Variants of an antibody Fv at a greasy, charge-dotted site on YceD

The target is the large ribosomal RNA subunit accumulation protein YceD from Chromatiales, possibly one domain of it. Every structure and every outcome below is computed; none is measured.

The site poses a mixed chemical problem. Much of it is greasy: helix residues A28, V29, L122, L123 and F160, strand residues L64, C66, L67 and L72, and a loop running from I125 to P129. Yet it also holds charge, with R25 in a helix and E31 and R70 in loops, and backbone groups that can hydrogen-bond. A binder must cover the grease without stranding the polar groups.

Target: MLEPKAFAARGLRVCVETPLREWARLAAVDEAGDVSAQRVRVDVRFQPDANGAPLLEGEIGFRLGCLCQRCLEPLALDLVARPKLFFGAGNELGPSAAAAGFEHCEPEPGVTLRQLLEDEALLSIPVFPVHERSEDCGTLADELAALEPADGGQKSSSPFAVLAELKRKN

Starting design, an antibody Fv: VH: EVQLVESGGGLVQPGGSLRLSCAASGFDIYIDWMHWVRQAPGKGLEWVASIYLIKNIKYYADSVKGRFTISADTSKNTAYLQMNSLRAEDTAVYYCARSRLLPGLYFEYWGQGTLVTVSS VL: DIQMTQSPSSLSASVGDRVTITCRASQSISNHLAWYQQKPGKAPKLLIYSASSLQSGVPSRFSGSRSGTDFTLTISSLQPEDFATYYCQQWLGFPLTFGQGTKVEIK

Folding the sequences together gives this model.
């Protein structure tokens, strides 16, 4: 049972590492298919604000496999959710706490801490994940490798031409 | 096993309203894209609307924007299409479809469809 | 909006024939293209995703390819159960759009 007021009064900290397969909804999103080796790292803490209202903040670290939405090649996402939740009355979340990133949370009766943390992890997943740099996309790298620099008196203004120059220098 | 079952189709007069339901089983609609795709009799496929529940992101075809509303109820694992101000050109079989979030926005699973007829 | 133009609108072929269906995007969509099969009175069924990737459970006689903005669905040896209408669909961005369809009739 999730009891934010009691947890905050105790200063409850949850610091655990569990297999991804134990996070059913999070594991269902993974496209890598090797969920037995992947871990979810949780380090979150409840504490009261100045008025005694319960706060939760911390980190949830995990890795998911997906397809890059630019090149459609496999991509490993290393993600960190950083929940900042305020469990007081919605009108009591002040502008200072909102500016710090705290959001009002009104969990439904019977919601567990695991379910809440899983929701926060799911929220951290990008809708359209891509490789951080475009040159890390396999299809683009292969296309640029086909460019012949020996005849290139005229440089293309294409971003692919920049990638080919970097590859050749190494 | 993944299943999608549409319901709520029927005969309605122009200007009327209808709510379609898509009951999902075998997966949690919260973590995926849910879509409505329609097919007028003897015609091709037309995408209508999509929802991604986690971030409450919704998209609509221009032909239905302002008249249709896509929504979902996670406790019933059911997506909905509220259709208002119906027109004759909205007559179609309406399919519910699912895309898994991380591979992409293609329709991996389909329901069997529900017929909406808009006629005076 | 990205328009998808399919050709031909219909074709007739015999069992064992090699059949090709083409789809052209109005702009670059990279490999963000899927192919569907629809039999009369049934929902569409995904055949190919990501331009050339075969969906699980789809027979290997189906294949997809891309050249620029032109996409091809090939059936290497047509079977009686392949009588259907075929649609391409781009999924690079919203609105998601389909080609108008190609009806394949078995002689």
């Amino acid at each position: 049972m999730l009891e934010p007021k009691a947890f905050a009064a105790r200063g409850l900290r949850v610091c655990v590492e569990t297999p991804l397969r134990e996070w059913a909804r999070l594991a269902a999103v993974d496209e890598a298919g090797d969920v037995s080796a992947q871990r979810v790292r949780v380090d979150v803490r409840f504490q009261p604000d100045a008025n005694g209202a319960p706060l939760l903040e911390g980190e949830i670290g995990f890795r998911l496999g997906c397809l890059c939405q630019r090149c459609l090649e496999p991509l490993a996402l290393d993600l960190v959710a950083r929940p900042k939740l305020f469990f007081g009355a919605g009108n009591e979340l002040g502008p200072s706490a909102a500016a710090a990133g705290f959001e009002h949370c009104e969990p439904e009766p019977g919601v567990t801490l695991r379910q809440l943390l899983e929701d926060e992890a799911l929220l951290s997943i990008p809708v359209f994940p891509v490789h951080e740099r475009s040159e890390d996309c396999g299809t683009l790298a292969d296309e640029l490798a086909a460019l012949e620099p020996a005849d290139g008196g005229q440089k293309s203004s294409s971003p692919f031409a920049v990638l080919a120059e970097l590859k050749r220098k190494n | 096993e993944v299943q999608l079952v549409e319901s709520g189709g029927g005969l309605v007069q122009p200007g009327g309203s209808l709510r379609l339901s898509c009951a999902a089983s075998g997966f949690d609609i919260y973590i995926d894209w849910m879509h409505w795709v329609r097919q007028a009799p003897g015609k091709g496929l037309e995408w209508v609307a999509s929802i991604y529940l986690i971030k409450n992101i919704k998209y609509y075809a221009d032909s239905v924007k302002g008249r249709f509303t896509i929504s979902a109820d996670t406790s019933k694992n059911t997506a909905y299409l509220q259709m208002n101000s119906l027109r004759a050109e909205d007559t179609a079989v309406y399919y519910c479809a699912r895309s898994r979030l991380l591979p992409g926005l293609y329709f991996e699973y389909w329901g069997q469809g529900t017929l909406v007829t808009v006629s005076s | 909006d990205i328009q998808m133009t399919q050709s031909p609108s219909s074709l007739s072929a015999s069992v064992g024939d090699r059949v090709t269906i083409t789809c052209r995007a109005s702009q670059s969509i990279s490999n963000h293209l899927a192919w569907y099969q629809q039999k009369p009175g049934k929902a569409p069924k995904l055949l190919i995703y990501s331009a050339s990737s075969l969906q699980s459970g789809v027979p290997s006689r189906f294949s997809g390819s891309r050249s620029g903005t032109d996409f091809t669905l090939t059936i290497s040896s047509l079977q009686p159960e392949d009588f259907a209408t075929y649609y391409c669909q781009q999924w690079l961005g919203f609105p998601l759009t389909f080609g108008q369809g190609t009806k394949v009739e078995i002689k």

H: marks the binder's heavy chain and L: its light chain; residues without a prefix belong to the target. Numbering is sequential along each chain, not an antibody scheme. In the starting model, H:I31 and H:I54 cover the L122 region, H:W33 and H:Y52 lie against V127, H:L102 sits among V29, L64, C66 and P129, and H:R100 pairs with E31. On the light chain, L:H32 and L:W91 meet L72. Each variant changes the running best, which is at first this design.

1. The H:Y30->D, H:I31->L, H:L102->F variant is set against the running best, and its predicted binding to the target is found to be inferior. The running best stays. H:Y30 covers L122 in CDR-H1; D30 instead forms a salt bridge with R25. L31 keeps L122 but loses V29. In CDR-H3, F102 reaches E31 and I125 but gives up L64 and its backbone hydrogen bond to Q69. That lost bond may contribute, though the three edits cannot be separated.

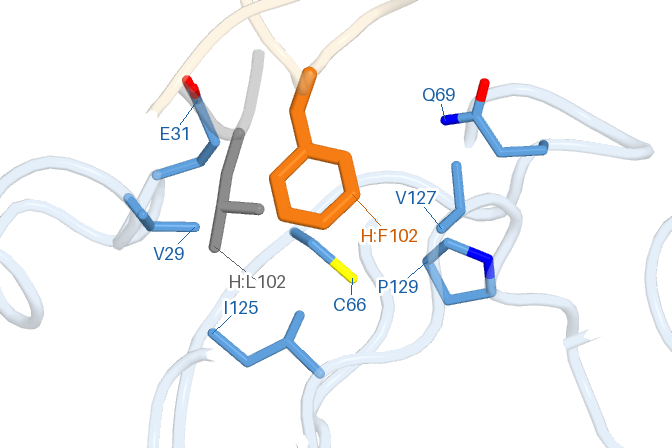
Close-up of H:L102->F, old side chain gray, new one orange, with target residues including V29, C66, Q69 and I125 in blue. Only one of the repeated predictions is pictured each time, with dashes for its possible hydrogen bonds; the description keeps to bonds found in a majority of the models.

2. In terms of predicted binding, L:L92->R is a large step backward from the running best, which is kept. L:L92 lies in CDR-L3 and has no steady target contact. With arginine there, the model no longer places the binder reliably. The contacts do not explain so large a drop, since no clear interaction is lost at this position.

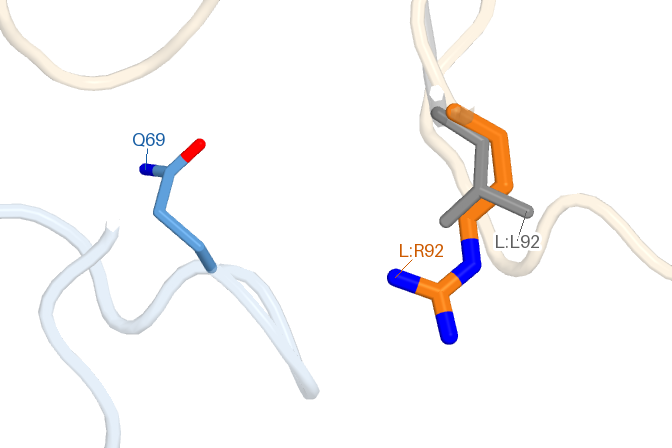
Close-up of L:L92->R, with the variant laid onto the earlier design's pose and target residue Q69 drawn.

3. It is through H:I54->V, H:K55->G and L:S30->P that the binder is modified, and its predicted affinity for the target falls sharply. The edits are dropped. In CDR-H2, H:I54 covers L122 and L123, while H:K55 lies along L123 and V127 and its side chain hydrogen-bonds to the backbone of I125. L:S30, in CDR-L1, only brushes R70. The variant's own placement is uncertain. Glycine has no side chain to replace the lysine's contacts, a likely part of the loss, but the edits are not tested apart.

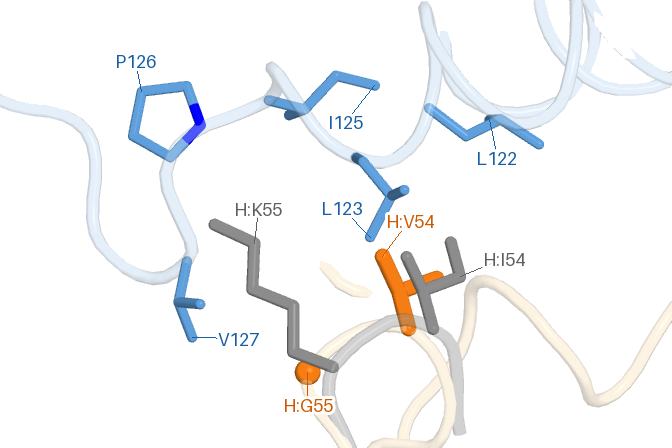
Close-up of H:I54->V and H:K55->G, with the variant laid onto the earlier design's pose and target residues L122, L123, I125, P126 and V127 drawn.

4. The H:I54->Y, L:H32->W variant is set against the running best, and its predicted binding is found to be far inferior. The running best is unchanged. H:I54 again gives up its place on L122 and L123, and L:H32 in CDR-L1 gives up a side-chain hydrogen bond to the backbone of Q69 and contact with L72. No dependable new arrangement is modelled. Both newcomers are larger and aromatic, so poor fit is a plausible cause, at either position or both.

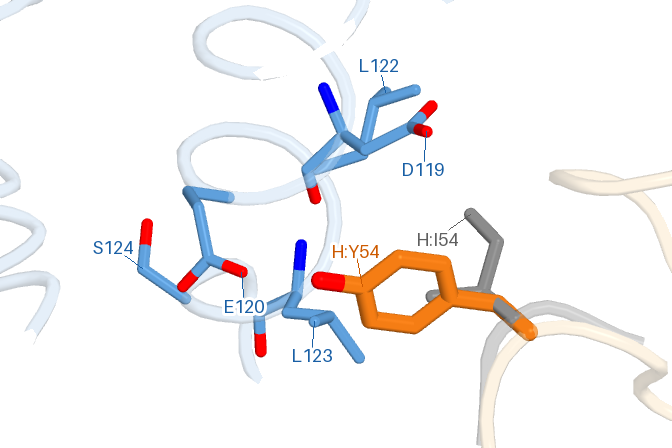
Close-up of H:I54->Y, with the variant laid onto the earlier design's pose and target residues D119, E120, L122, L123 and S124 drawn.

5. In terms of predicted binding, H:L102->Y is an improvement over the running best, and it is carried forward. Tyrosine keeps V29, C66 and P129, adds E31, and its side chain hydrogen-bonds to the backbone of P126. It loses L64 and the residue's backbone bond to Q69. The binder also shifts: H:I31 trades V29 for R25, and H:P103 trades E31 for L67. Tyrosine's mix of aromatic surface and polar hydroxyl probably suits this greasy pocket with its exposed backbone groups.

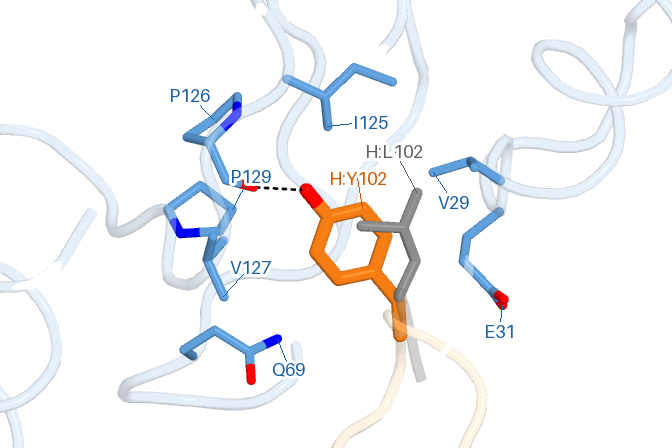
Close-up of H:L102->Y, with the old binder laid onto the new pose and target residues including V29, E31, C-terminal loop neighbours I125 to V127, and P129 drawn.

6. It is through H:I54->E that the binder is modified, and its predicted affinity for the target falls sharply. The edit is discarded. Isoleucine here covers L122 and L123; with glutamate, no reliable placement emerges. This edit stands alone, so the loss belongs to it. A negative charge set against two leucines, with nothing evident to pair with, is the likely reason.

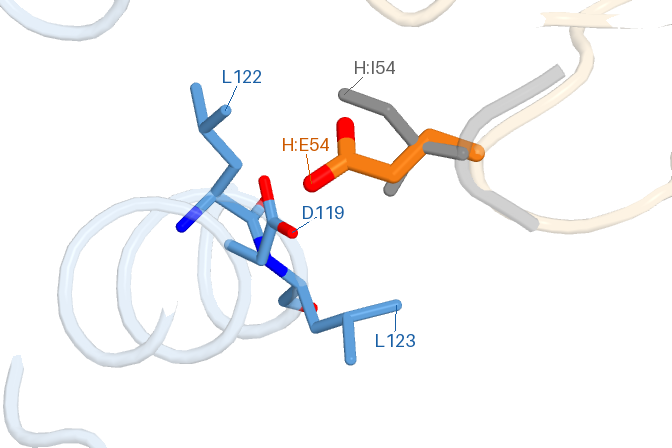
Close-up of H:I54->E, with the variant laid onto the earlier design's pose and target residues D119, L122 and L123 drawn.

7. The H:I31->E, L:Q27->N variant is set against the running best, and its predicted binding is found to be far inferior. It is not kept. H:I31, in CDR-H1, lies against R25 and L122, whereas L:Q27 in CDR-L1 has no steady contact. Glutamate could in principle pair with R25, but the model finds no trustworthy pose that shows it. Losing greasy cover over L122 may cost more, though the light-chain edit is not excluded as a contributor.

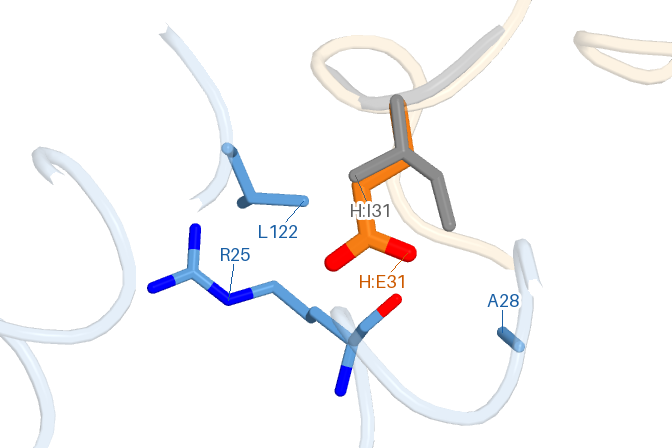
Close-up of H:I31->E, with the variant laid onto the earlier design's pose and target residues R25, A28 and L122 drawn.

8. In terms of predicted binding, H:G104->A with L:H32->A is a large step backward from the running best, which stands. H:G104 in CDR-H3 lightly touches Q69. L:H32 hydrogen-bonds through its side chain to the backbone of Q69 and covers L72. Alanine can make no such side-chain hydrogen bond, which probably hurts, but the extra methyl at 104 could matter too. The modelled pose is not dependable enough to decide.

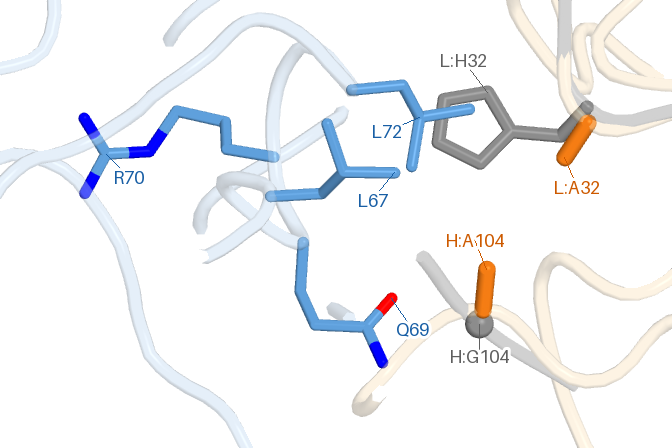
Close-up of L:H32->A and H:G104->A, with target residues L67, Q69, R70 and L72 drawn.

9. It is through H:D28->Q, L:Q27->H and L:H32->F that the binder is modified, and its predicted affinity for the target falls sharply. The edits are set aside. H:D28, in CDR-H1, forms a salt bridge with R25 in the running best; glutamine is neutral and cannot. Phenylalanine likewise cannot supply the hydrogen bond that L:H32 gives Q69. L:Q27 has no steady contact to lose. Missing polar partners are the likeliest reason, without a way to divide the blame.

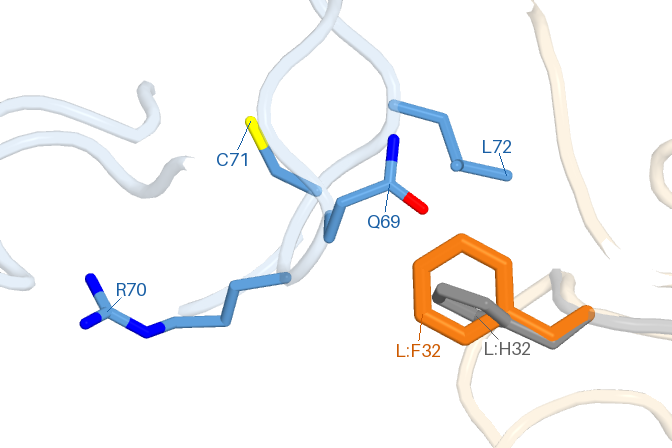
Close-up of L:H32->F, with the variant laid onto the earlier design's pose and target residues Q69, R70, C71 and L72 drawn.

10. The H:R100->K, H:Y102->L, H:P103->M variant is set against the running best, and its predicted binding is found to be far superior. All three edits are carried forward. Position 102 returns to leucine, which regains L64, keeps V29 and C66, and forms a backbone-to-backbone hydrogen bond with L67, while tyrosine's bond to P126 goes. M103 covers E31 and L67 and keeps its backbone bond to Q69; K100 only grazes E31. H:I31 also gains A28 and V29. Flexible, greasy methionine may help the loop settle, but the gain belongs to the set.

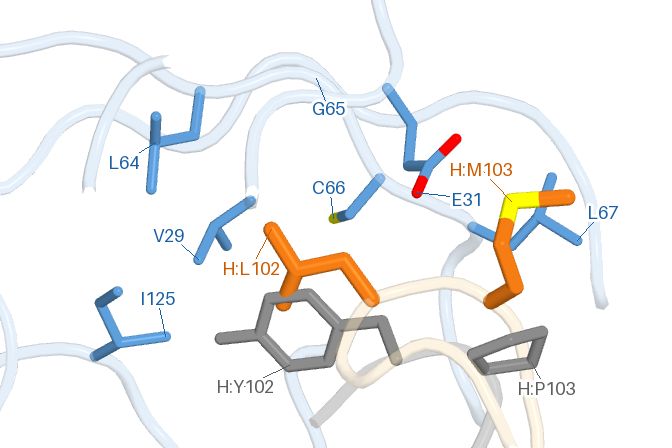
Close-up of H:Y102->L and H:P103->M, with target residues V29, E31, L64, G65, C66, L67 and I125 drawn.

11. In terms of predicted binding, H:Y59->F with H:G104->L is a large step backward from the running best, which is retained. H:Y59 in CDR-H2 has no steady contact, and H:G104 only skims Q69. The variant has no dependable placement. Leucine's bulk where glycine sat is a possible cause, but the contacts do not settle it.

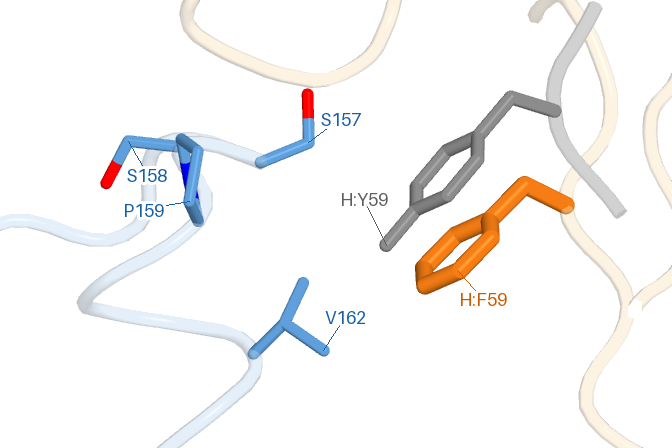
Close-up of H:Y59->F, with target residues S157, S158, P159 and V162 drawn.

12. It is through H:K55->W and H:L102->Q that the binder is modified, and its predicted affinity for the target falls sharply. Neither edit is kept. H:K55 hydrogen-bonds to the backbone of I125 and lies against V127; H:L102 fills the space by V29, L64 and C66. The new contacts cannot be read with confidence. Glutamine's polar end is probably a poor match for that greasy pocket, though tryptophan at 55 may share the cost.

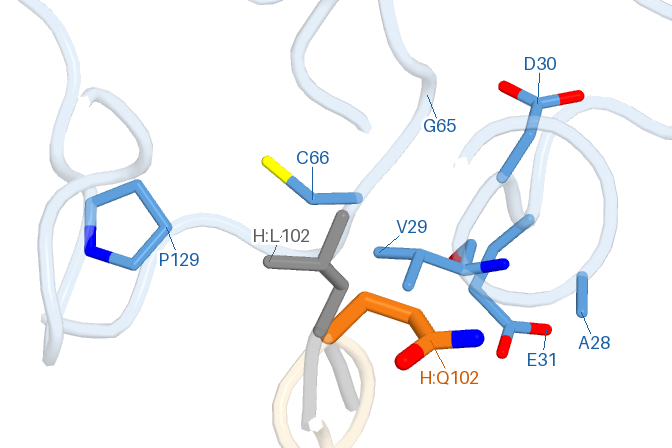
Close-up of H:L102->Q, with the variant laid onto the earlier design's pose and target residues including V29, E31, G65, C66 and P129 drawn.

13. The H:Y30->R, L:N31->I variant is set against the running best, and its predicted binding is found to be far inferior. The running best holds. H:Y30 covers R25 and L122. R30 instead sits near R25 with the same charge, while forming a salt bridge with D119. L:I31, in CDR-L1, gains firmer contact with L72 and L140. Repulsion between the arginines may outweigh these gains, though the edits come as a pair.

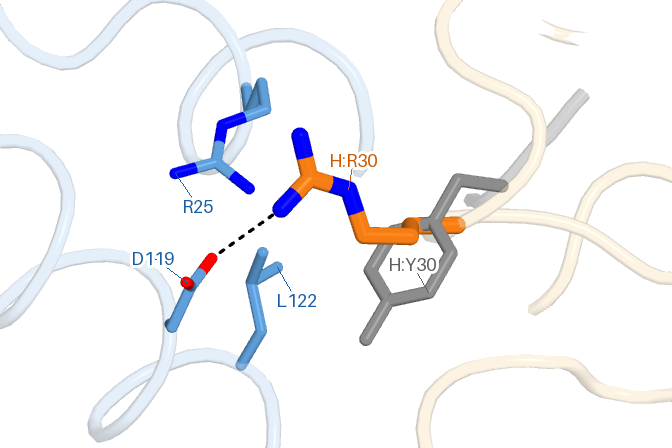
Close-up of H:Y30->R, with target residues R25, D119 and L122 drawn.

14. In terms of predicted binding, H:L101->F, H:L102->F and H:G104->S together are a large step backward from the running best, which remains. H:L101 lightly touches V29, I125 and V127, H:L102 fills the pocket by V29, L64 and C66, and H:G104 grazes Q69. No reliable pose replaces them. Two larger aromatic rings may overfill the space, but the serine is not ruled out.

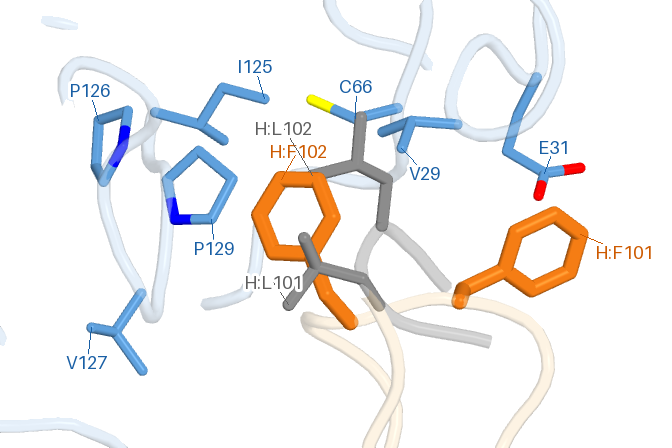
Close-up of H:L102->F and H:L101->F, with the variant laid onto the earlier design's pose and target residues including V29, C66, I125, V127 and P129 drawn.

15. It is through H:Y52->H and L:L92->R that the binder is modified, and its predicted affinity for the target rises. Both edits are carried forward. H52, in CDR-H2, still lies against V127. L:R92 makes no steady contact, where leucine had brushed P159 and L163. The pose shifts, so that H:L101 reaches V29 and H:M103 reaches F160, while H:I57 loses V127 and L:R66 loses its salt bridge with E143. The extra CDR-H3 contacts may explain the gain. L:L92->R was far worse alone in the starting design, so its effect appears to depend on context.

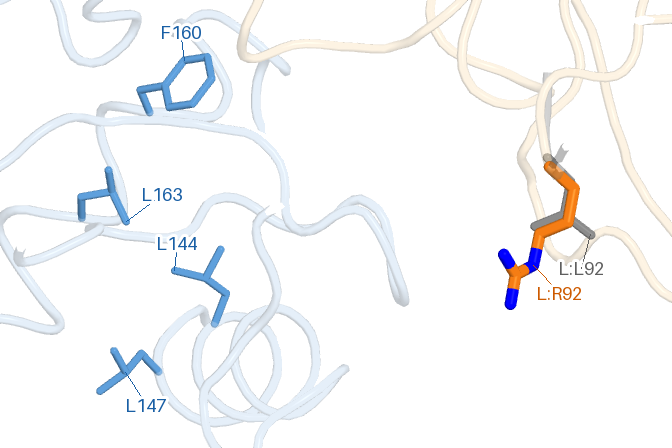
Close-up of L:L92->R, with target residues L144, L147, F160 and L163 drawn.

The variant from paragraph 15 is the overall best, predicted to bind far better than the starting design.

Final design: VH: EVQLVESGGGLVQPGGSLRLSCAASGFDIYIDWMHWVRQAPGKGLEWVASIHLIKNIKYYADSVKGRFTISADTSKNTAYLQMNSLRAEDTAVYYCARSKLLMGLYFEYWGQGTLVTVSS VL: DIQMTQSPSSLSASVGDRVTITCRASQSISNHLAWYQQKPGKAPKLLIYSASSLQSGVPSRFSGSRSGTDFTLTISSLQPEDFATYYCQQWRGFPLTFGQGTKVEIK

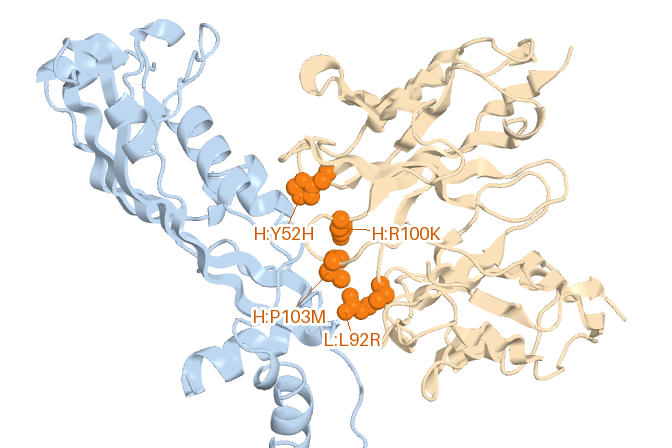
The whole final complex, target pale blue and binder pale orange, with the side chains that differ from the start as orange spheres.

What does this target want from a binder? The predictions favor greasy side chains over its greasy surface. H:I54 on L122 and L123 is the clearest case: glutamate fails there by itself, and valine and tyrosine fail in company. H:I31 serves A28, V29 and L122, and the variants carrying leucine or glutamate there lose. At H:102, leucine suits the final loop, although tyrosine beats it in the original one; phenylalanine and glutamine appear only in losing sets. H:M103 belongs to a winning set and reaches E31, L67 and F160.

Polar contacts need matching partners. The predictions favor an acid at H:D28 for R25, a lysine at H:K55 for the backbone of L123 and I125, and a histidine at L:H32 for the backbone of Q69. Replacements at these positions all lose, but always alongside other edits. H:Y30 is best left aromatic, since both charged replacements sit in losing variants. H:G104 is best left as glycine, with the same caution. Above all, avoid charge against the leucines, and retest an edit when its surroundings change, as H:102 and L:92 both suggest.